Antibody Fv variants against a Bacteroidota TPR protein

The target is a tetratricopeptide TPR_1 repeat-containing protein from Bacteroidota.

Target sequence, possibly one domain of the protein: MNRLEKLHEFLNAEPNDPFLKYALATEYLRINNHQEALKFYLDLVKNHEDYVGTYYHLGKLYEALGEKEKALATYEKGIDVARKIKDQHALSELLGVYNNLQDELYD

Starting Fv, with VH and VL each numbered sequentially: VH: EVQLVQSGAEVKKPGASVKVSCKASGYTSILGHIHWVRQAPGQGLEWIGGIRRNNGKHVYRRKFQGRVTMTADTSTSTVYMELSSLRSEDTAVYYCARSSGDTPMGVWGQGTLVTVSS VL: DVQVTQSPSSLSASVGDRVTITCRSSQSLETFDGNNELSWYLHKPGKAPQLLIYEASTRASGVPDRFSGSGSGTDFTLTISSLQPEDFATYYCMQYLGRPDTFGQGTKVEIK

A model of the two together, with the target as the first chain:
Amino acid sequence: MNRLEKLHEFLNAEPNDPFLKYALATEYLRINNHQEALKFYLDLVKNHEDYVGTYYHLGKLYEALGEKEKALATYEKGIDVARKIKDQHALSELLGVYNNLQDELYD
Amino acid sequence: EVQLVQSGAEVKKPGASVKVSCKASGYTSILGHIHWVRQAPGQGLEWIGGIRRNNGKHVYRRKFQGRVTMTADTSTSTVYMELSSLRSEDTAVYYCARSSGDTPMGVWGQGTLVTVSS
Amino acid sequence: DVQVTQSPSSLSASVGDRVTITCRSSQSLETFDGNNELSWYLHKPGKAPQLLIYEASTRASGVPDRFSGSGSGTDFTLTISSLQPEDFATYYCMQYLGRPDTFGQGTKVEIK
Repeated sequence: MNRLEKLHEFLNAEPNDPFLKYALATEYLRINNHQEALKFYLDLVKNHEDYVGTYYHLGKLYEALGEKEKALATYEKGIDVARKIKDQHALSELLGVYNNLQDELYD
Repeated sequence: EVQLVQSGAEVKKPGASVKVSCKASGYTSILGHIHWVRQAPGQGLEWIGGIRRNNGKHVYRRKFQGRVTMTADTSTSTVYMELSSLRSEDTAVYYCARSSGDTPMGVWGQGTLVTVSS
Repeated sequence: DVQVTQSPSSLSASVGDRVTITCRSSQSLETFDGNNELSWYLHKPGKAPQLLIYEASTRASGVPDRFSGSGSGTDFTLTISSLQPEDFATYYCMQYLGRPDTFGQGTKVEIK
């Protein structure tokens, strides 16, 4: 059984588990299935807003799709979440990609 | 609760410059854009440009390139817009507005009337 | 640049009427996730503009549910289901898919 099939089996057993949704999104991203990755990351933003791992990867996915303003907005939401939950590692990582993307788009 | 408070009305002569301030109060986050939008008498809303408060990076509408300068002062939570070489058609109410996260221009300043007359 | 055009330029209506304003974009405002980067604002003389709708159909916080947005791609609609006295204003759509952000020319709603 491949990793996607196993993850879907686990999610069927635990349909509200944000880690399983995150693992599915990440696996779909690894195999370049951007539509399925996006589906699970957006579900995480909607239903598990404080799952801070989402925002870095969703932002990077939007960058890869050419949706750079949506990537900025995604990083902003992630920074606000990281501050709220006091996750300094996530905060530092999100600020880094946020500033880099701003440097690309603005003077 | 975020509020944007702008500086008061200005009367200027053609060829002068004006500098309008926009101070954020009630919320200290430096994320997102501060936009500047104007409305001339009898006209619609016109976007001038925007500035990121966290690093002072900006984007200006091409029409204003060379005449507008936007700056940010994080120590006072204030952004500034300076418009130079003023003309009578620059007479307008100038607004600042904040975009953050998913909400584009969700919070607006009260407006600053700039009158350019001989 | 992306242009947006509103229709009508103005209208007169009575309290309780259903009001519909349209906004058309020169190119699609749809992003890869299926959202549309269009917002609607209310502007009264002497007041700051107020965000009503963003992402074409999402009501901003505190906005009454008589305001709704719909549409996708290039065609969008703001609907006021039952016009109230405080709703007389000029309404603007704005696209924010890319810079510069651009506003429609406005629709003035006058109450009879």

All structures and outcomes here are computed predictions, and none has been tested by experiment.

The first candidate changes T to Y at position 31 of VL, in CDR-L1, where the threonine rests against target E67 and K70. The upshot is that the variant is predicted to bind far worse than the starting design, which remains the incumbent. No reliable bound structure emerges. A tyrosine ring may be too bulky for the space the threonine fills.

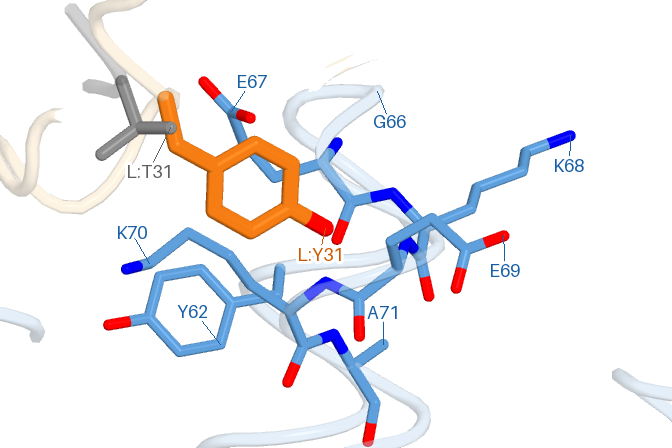
T to Y at VL 31, overlaid on the earlier pose near target E67 and K70, with the old side chain gray, the new one orange and target residues blue. Each close-up shows one of several predicted models, with close polar atoms joined by dashes; only those that persist from model to model count as bonds in the text.

Candidate 2 changes K to H at position 57 of VH and T to Q at position 31 of VL. The CDR-H2 lysine forms a salt bridge with target D103 and lies against Y106 and D107, while the threonine meets target E67 and K70. With these changes, the Fv is expected to bind far less readily than the incumbent. Its placement is uncertain. A short, mostly neutral histidine is unlikely to keep the salt bridge, but either change could be responsible.

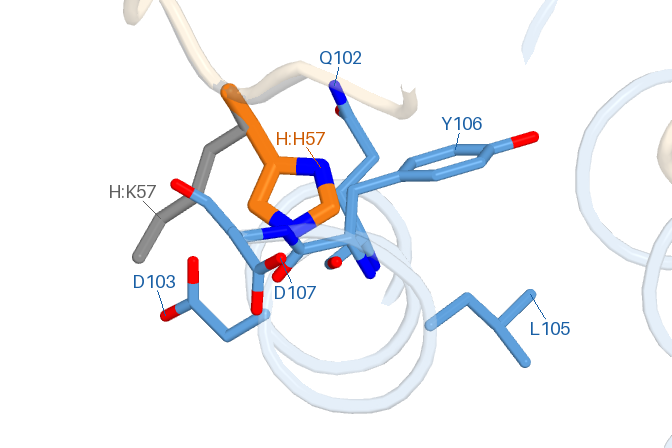
K to H at VH 57, overlaid on the earlier pose near target D103, Y106 and D107.

Candidate 3 changes N to H at position 55 of VH and T to F at position 31 of VL. The CDR-H2 asparagine grazes target Q102 and D103, and the threonine sits against target E67 and K70. According to the prediction, this variant binds far worse than the incumbent, again without a dependable pose. All three candidates so far replace VL T31 with something larger, which suggests a tight site, although only the tyrosine is tested alone.

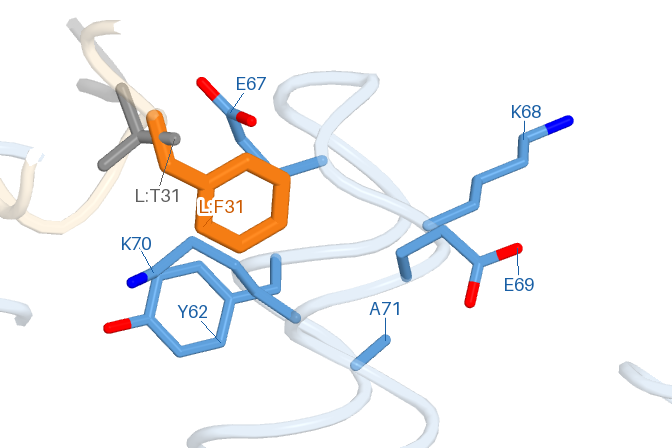
T to F at VL 31, overlaid on the earlier pose near target E67 and K70.

Candidate 4 changes S to Y at position 100 of VH, in CDR-H3, where the serine just brushes target E76. The modelled variant engages the target far more strongly and becomes the incumbent. VH Y100 lies against target D80 and hydrogen bonds to it. VH S29 also gains a hydrogen bond to that aspartate, while others elsewhere come and go. The long ring probably carries its hydroxyl to a part of the helix that serine cannot reach.

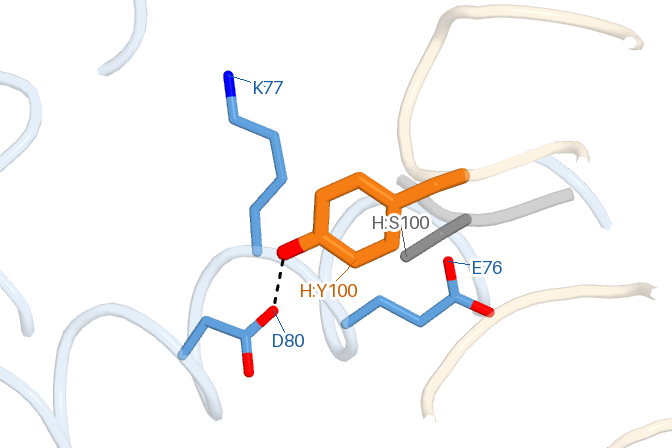
S to Y at VH 100, with target E76, K77 and D80.

Candidate 5 changes Y to E at position 100 of VH, replacing the ring that bonds to target D80. The result is weaker predicted binding, so the tyrosine stays. The glutamate sits close to target D80, and the VH S29 hydrogen bond disappears. Repulsion between the carboxylates probably adds to the cost of losing the ring.

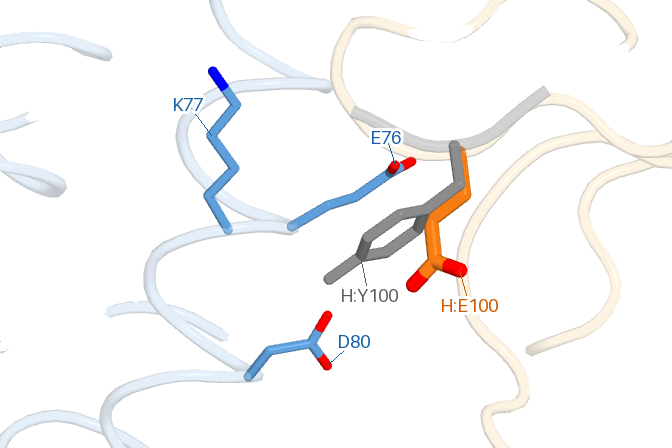
Y to E at VH 100, with target E76, K77 and D80.

Candidate 6 changes F to V at position 32 and L to R at position 97, both in VL. The CDR-L1 phenylalanine touches target L65 and E67, with a backbone hydrogen bond to the latter, while the CDR-L3 leucine has no lasting contact. The Fv is now predicted to bind more readily, and both changes carry forward. Valine keeps those contacts, and VL R97 forms a salt bridge with target E67, though the bridge from VL E37 to target K70 is lost. Pairing with the acidic loop residue plausibly explains the gain, but neither change is tested alone.

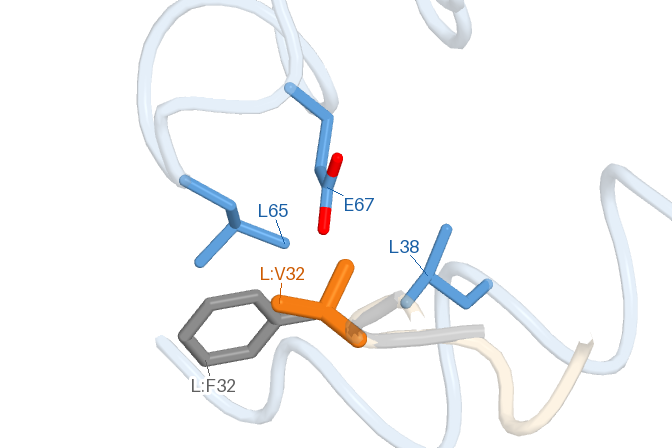
F to V at VL 32, with target L38, L65 and E67.

Candidate 7 changes G to S at position 32 and D to R at position 102, both in VH. The CDR-H1 glycine bonds to target E76 through its backbone, and the CDR-H3 aspartate lightly touches target K77. The prediction has this variant binding far worse than the incumbent, with no trustworthy pose. Serine may crowd a close backbone approach, or arginine may be repelled by target K77.

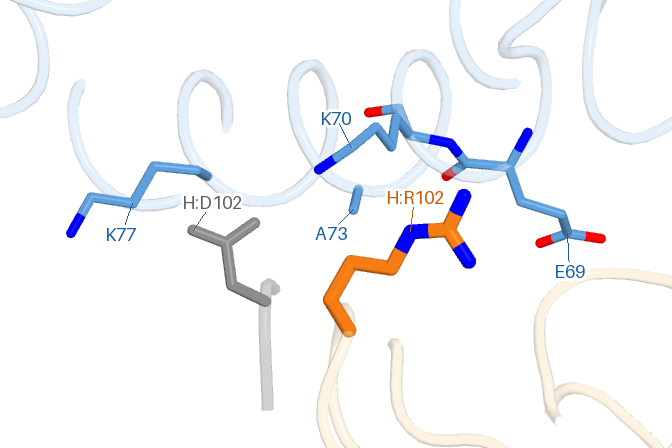
D to R at VH 102, with target E69, K70, A73 and K77.

Candidate 8 changes Y to L at position 100 of VH and N to P at position 35 of VL. The tyrosine bonds to target D80, and the CDR-L1 asparagine skims target K70. This variant is computed to engage the target far less strongly than the incumbent. Leucine rests on target E76 but offers D80 no hydrogen bond, and VH S29 loses its bond there too. Proline still skims target K70, and may add a cost by constraining the loop.

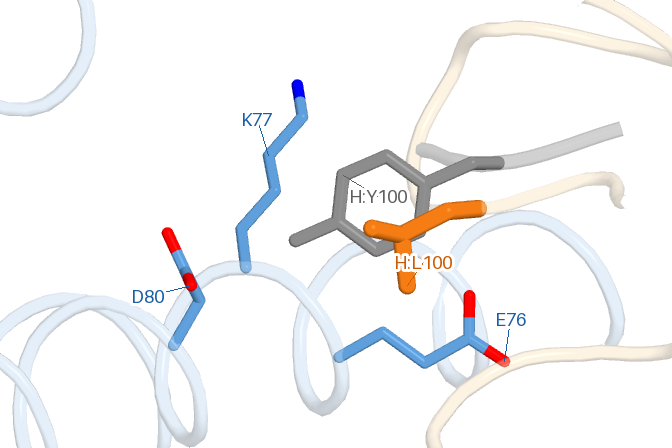
Y to L at VH 100, with target E76, K77 and D80.

Candidate 9 changes V to I at position 59 and Y to L at position 100, both in VH. The CDR-H2 valine lies against target Y106, and the tyrosine against target D80. Here, predicted binding comes out worse than the incumbent's. Isoleucine keeps the valine's contact, whereas leucine hardly reaches target E76. Both leucine candidates lose the hydrogen bonds to target D80, making that the likelier cause.

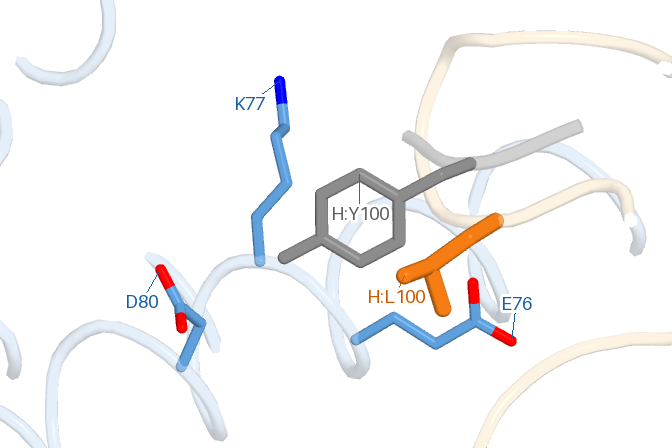
Y to L at VH 100, beside target E76, K77 and D80.

Candidate 10 changes R to F at position 52 and H to A at position 58, both in CDR-H2 of VH. The arginine forms a salt bridge with target E76, hydrogen bonds to Y98 and Q102, and touches L72 and Y106. The histidine holds target D107 through packing and backbone hydrogen bonds. So altered, the Fv is expected to bind about as before, and the incumbent stays. Phenylalanine settles against target Q102 and Y106, while alanine makes no steady contact. Either the ring compensates for the losses, or those polar contacts contribute little overall.

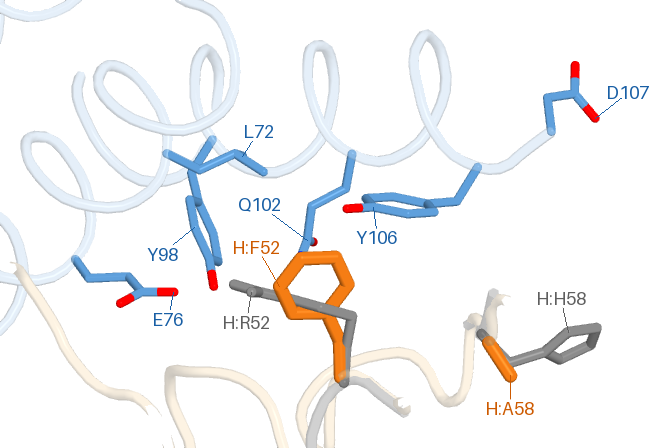
R to F at VH 52 and H to A at VH 58, with target E76, Q102, Y106 and D107.

Candidate 11 changes R to H at position 52 and N to T at position 55, both in VH. The arginine spans target L72, E76, Y98, Q102 and Y106, and the asparagine hydrogen bonds to target Q102. According to the prediction, the variant binds better, and it becomes the incumbent. Both new residues touch target Q102 and hydrogen bond to it, with histidine also against target Y106 and threonine against N99. VH N54 regains a hydrogen bond to target N99. Compact side chains that combine packing with hydrogen bonding seem to suit this amide-bearing helix, though the credit belongs to the pair.

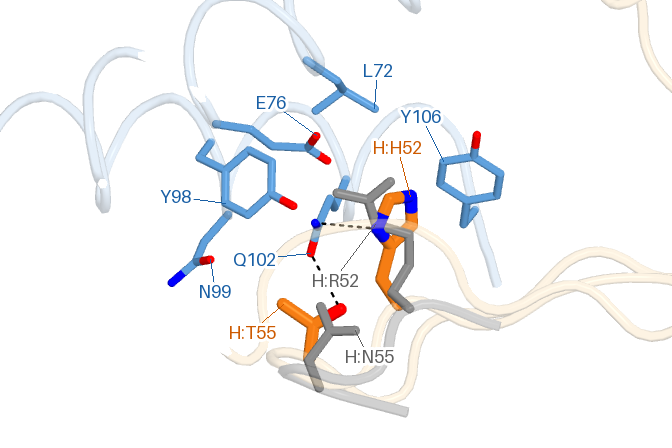
R to H at VH 52 and N to T at VH 55, with target E76, N99, Q102 and Y106.

Candidate 12 changes D to Q at position 102 of VH, where the incumbent's aspartate forms a salt bridge with target K77. The modelled variant engages the target about as strongly as the incumbent and is not carried forward. Glutamine makes only glancing contact with target K70, A73 and T74. The salt bridge therefore appears dispensable, perhaps because water competes for both charges.

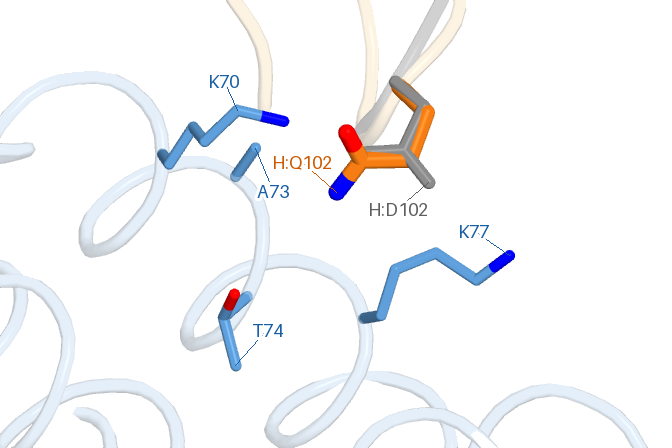
D to Q at VH 102, with target K70, A73, T74 and K77.

Candidate 13 changes H to T at position 58 and Y to S at position 100, both in VH. The histidine holds target D107, while the tyrosine lies across target E76 and D80 and bonds to the latter. What comes out is far worse predicted binding than the incumbent's. Threonine keeps only the backbone-to-backbone bond with target D107. Serine scarcely meets target E76, and VH G32 loses its bond to that residue. Given candidate 4, losing the tyrosine probably explains much of the drop.

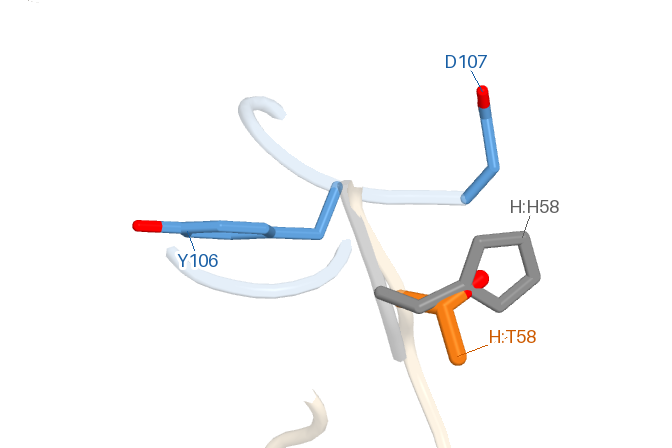
H to T at VH 58, with target Y106 and D107.

Candidate 14 changes Y to T at position 100 of VH, replacing the ring over target E76 and D80. The Fv is now predicted to bind less readily than the incumbent. Threonine only grazes target E76, and the VH G32 backbone loses its bonds to target E76 and Y98. A hydroxyl apparently needs tyrosine's reach to be useful here.

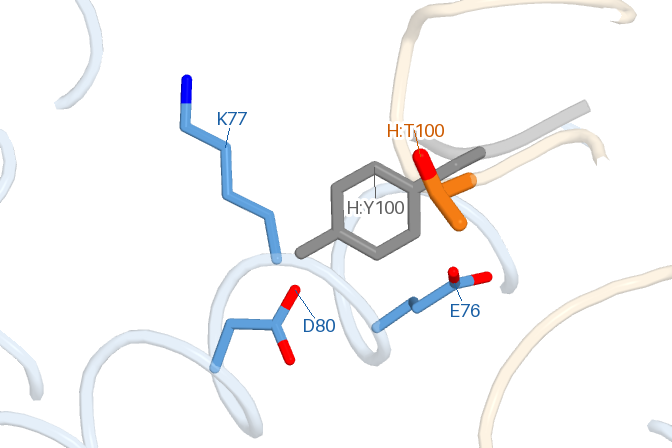
Y to T at VH 100, with target E76, K77 and D80.

Candidate 15 changes H to L at position 33 and G to K at position 101, both in VH. The CDR-H1 histidine touches target Y106, and the CDR-H3 glycine bonds to target E76 through its backbone. By the prediction, this variant binds better than the incumbent, and both changes are kept. Both contacts survive, and the lysine also stretches along target E76 and K77 to form a salt bridge with D80. A long, positive side chain plausibly suits this largely acidic helix face, although the leucine's share cannot be separated.

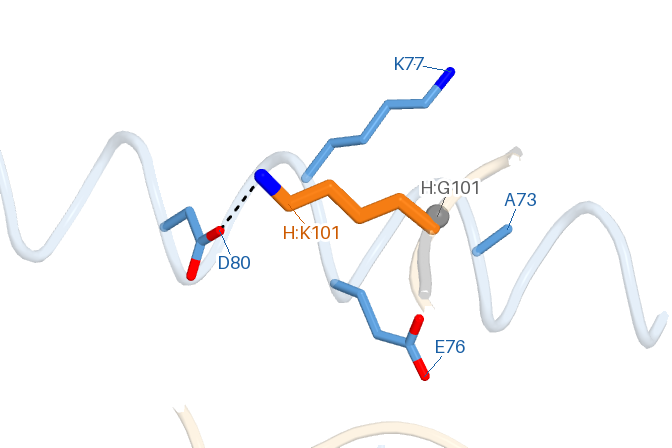
G to K at VH 101, with target E76, K77 and D80.

Candidate 15 is the best design overall, with a confidently modelled interface and far better predicted binding than the start. It differs from the start by carrying VH L33, H52, T55, Y100 and K101, and VL V32 and R97.

Final sequence: VH: EVQLVQSGAEVKKPGASVKVSCKASGYTSILGLIHWVRQAPGQGLEWIGGIHRNTGKHVYRRKFQGRVTMTADTSTSTVYMELSSLRSEDTAVYYCARSYKDTPMGVWGQGTLVTVSS VL: DVQVTQSPSSLSASVGDRVTITCRSSQSLETVDGNNELSWYLHKPGKAPQLLIYEASTRASGVPDRFSGSGSGTDFTLTISSLQPEDFATYYCMQYRGRPDTFGQGTKVEIK

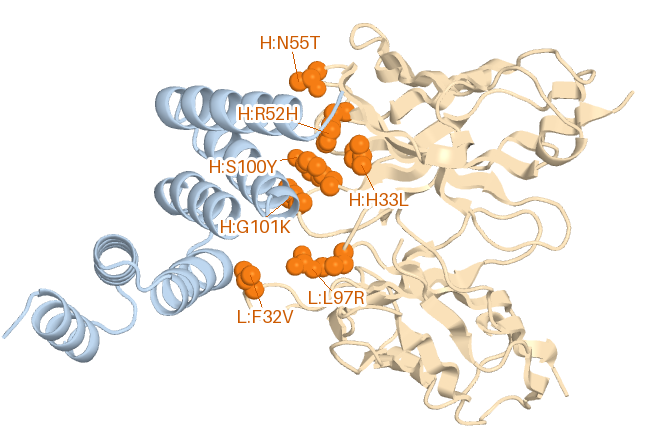
The final complex, with the target pale blue, the Fv pale orange and side chains that differ from the start as orange spheres.

The predictions favor a binder that covers target E76 and D80. The clearest preference is tyrosine at VH 100, supported by a glycine backbone at VH 32 and, on paired evidence, lysine at VH 101. Around target N99, Q102 and Y106, they favor compact hydrogen-bonding residues at VH 52 and 55, with aliphatic packing at VH 33 and 59 and lysine retained at VH 57. Near target E67, they favor a small threonine at VL 31 and the combination of valine at VL 32 with arginine at VL 97. VH 102 accepts aspartate or neutral glutamine. They argue against bulk at VL 31 and against short, aliphatic or acidic residues at VH 100. Serine at VH 32, histidine at VH 55 or 57, arginine at VH 102 and proline at VL 35 are also suspect, though each appears only alongside another change.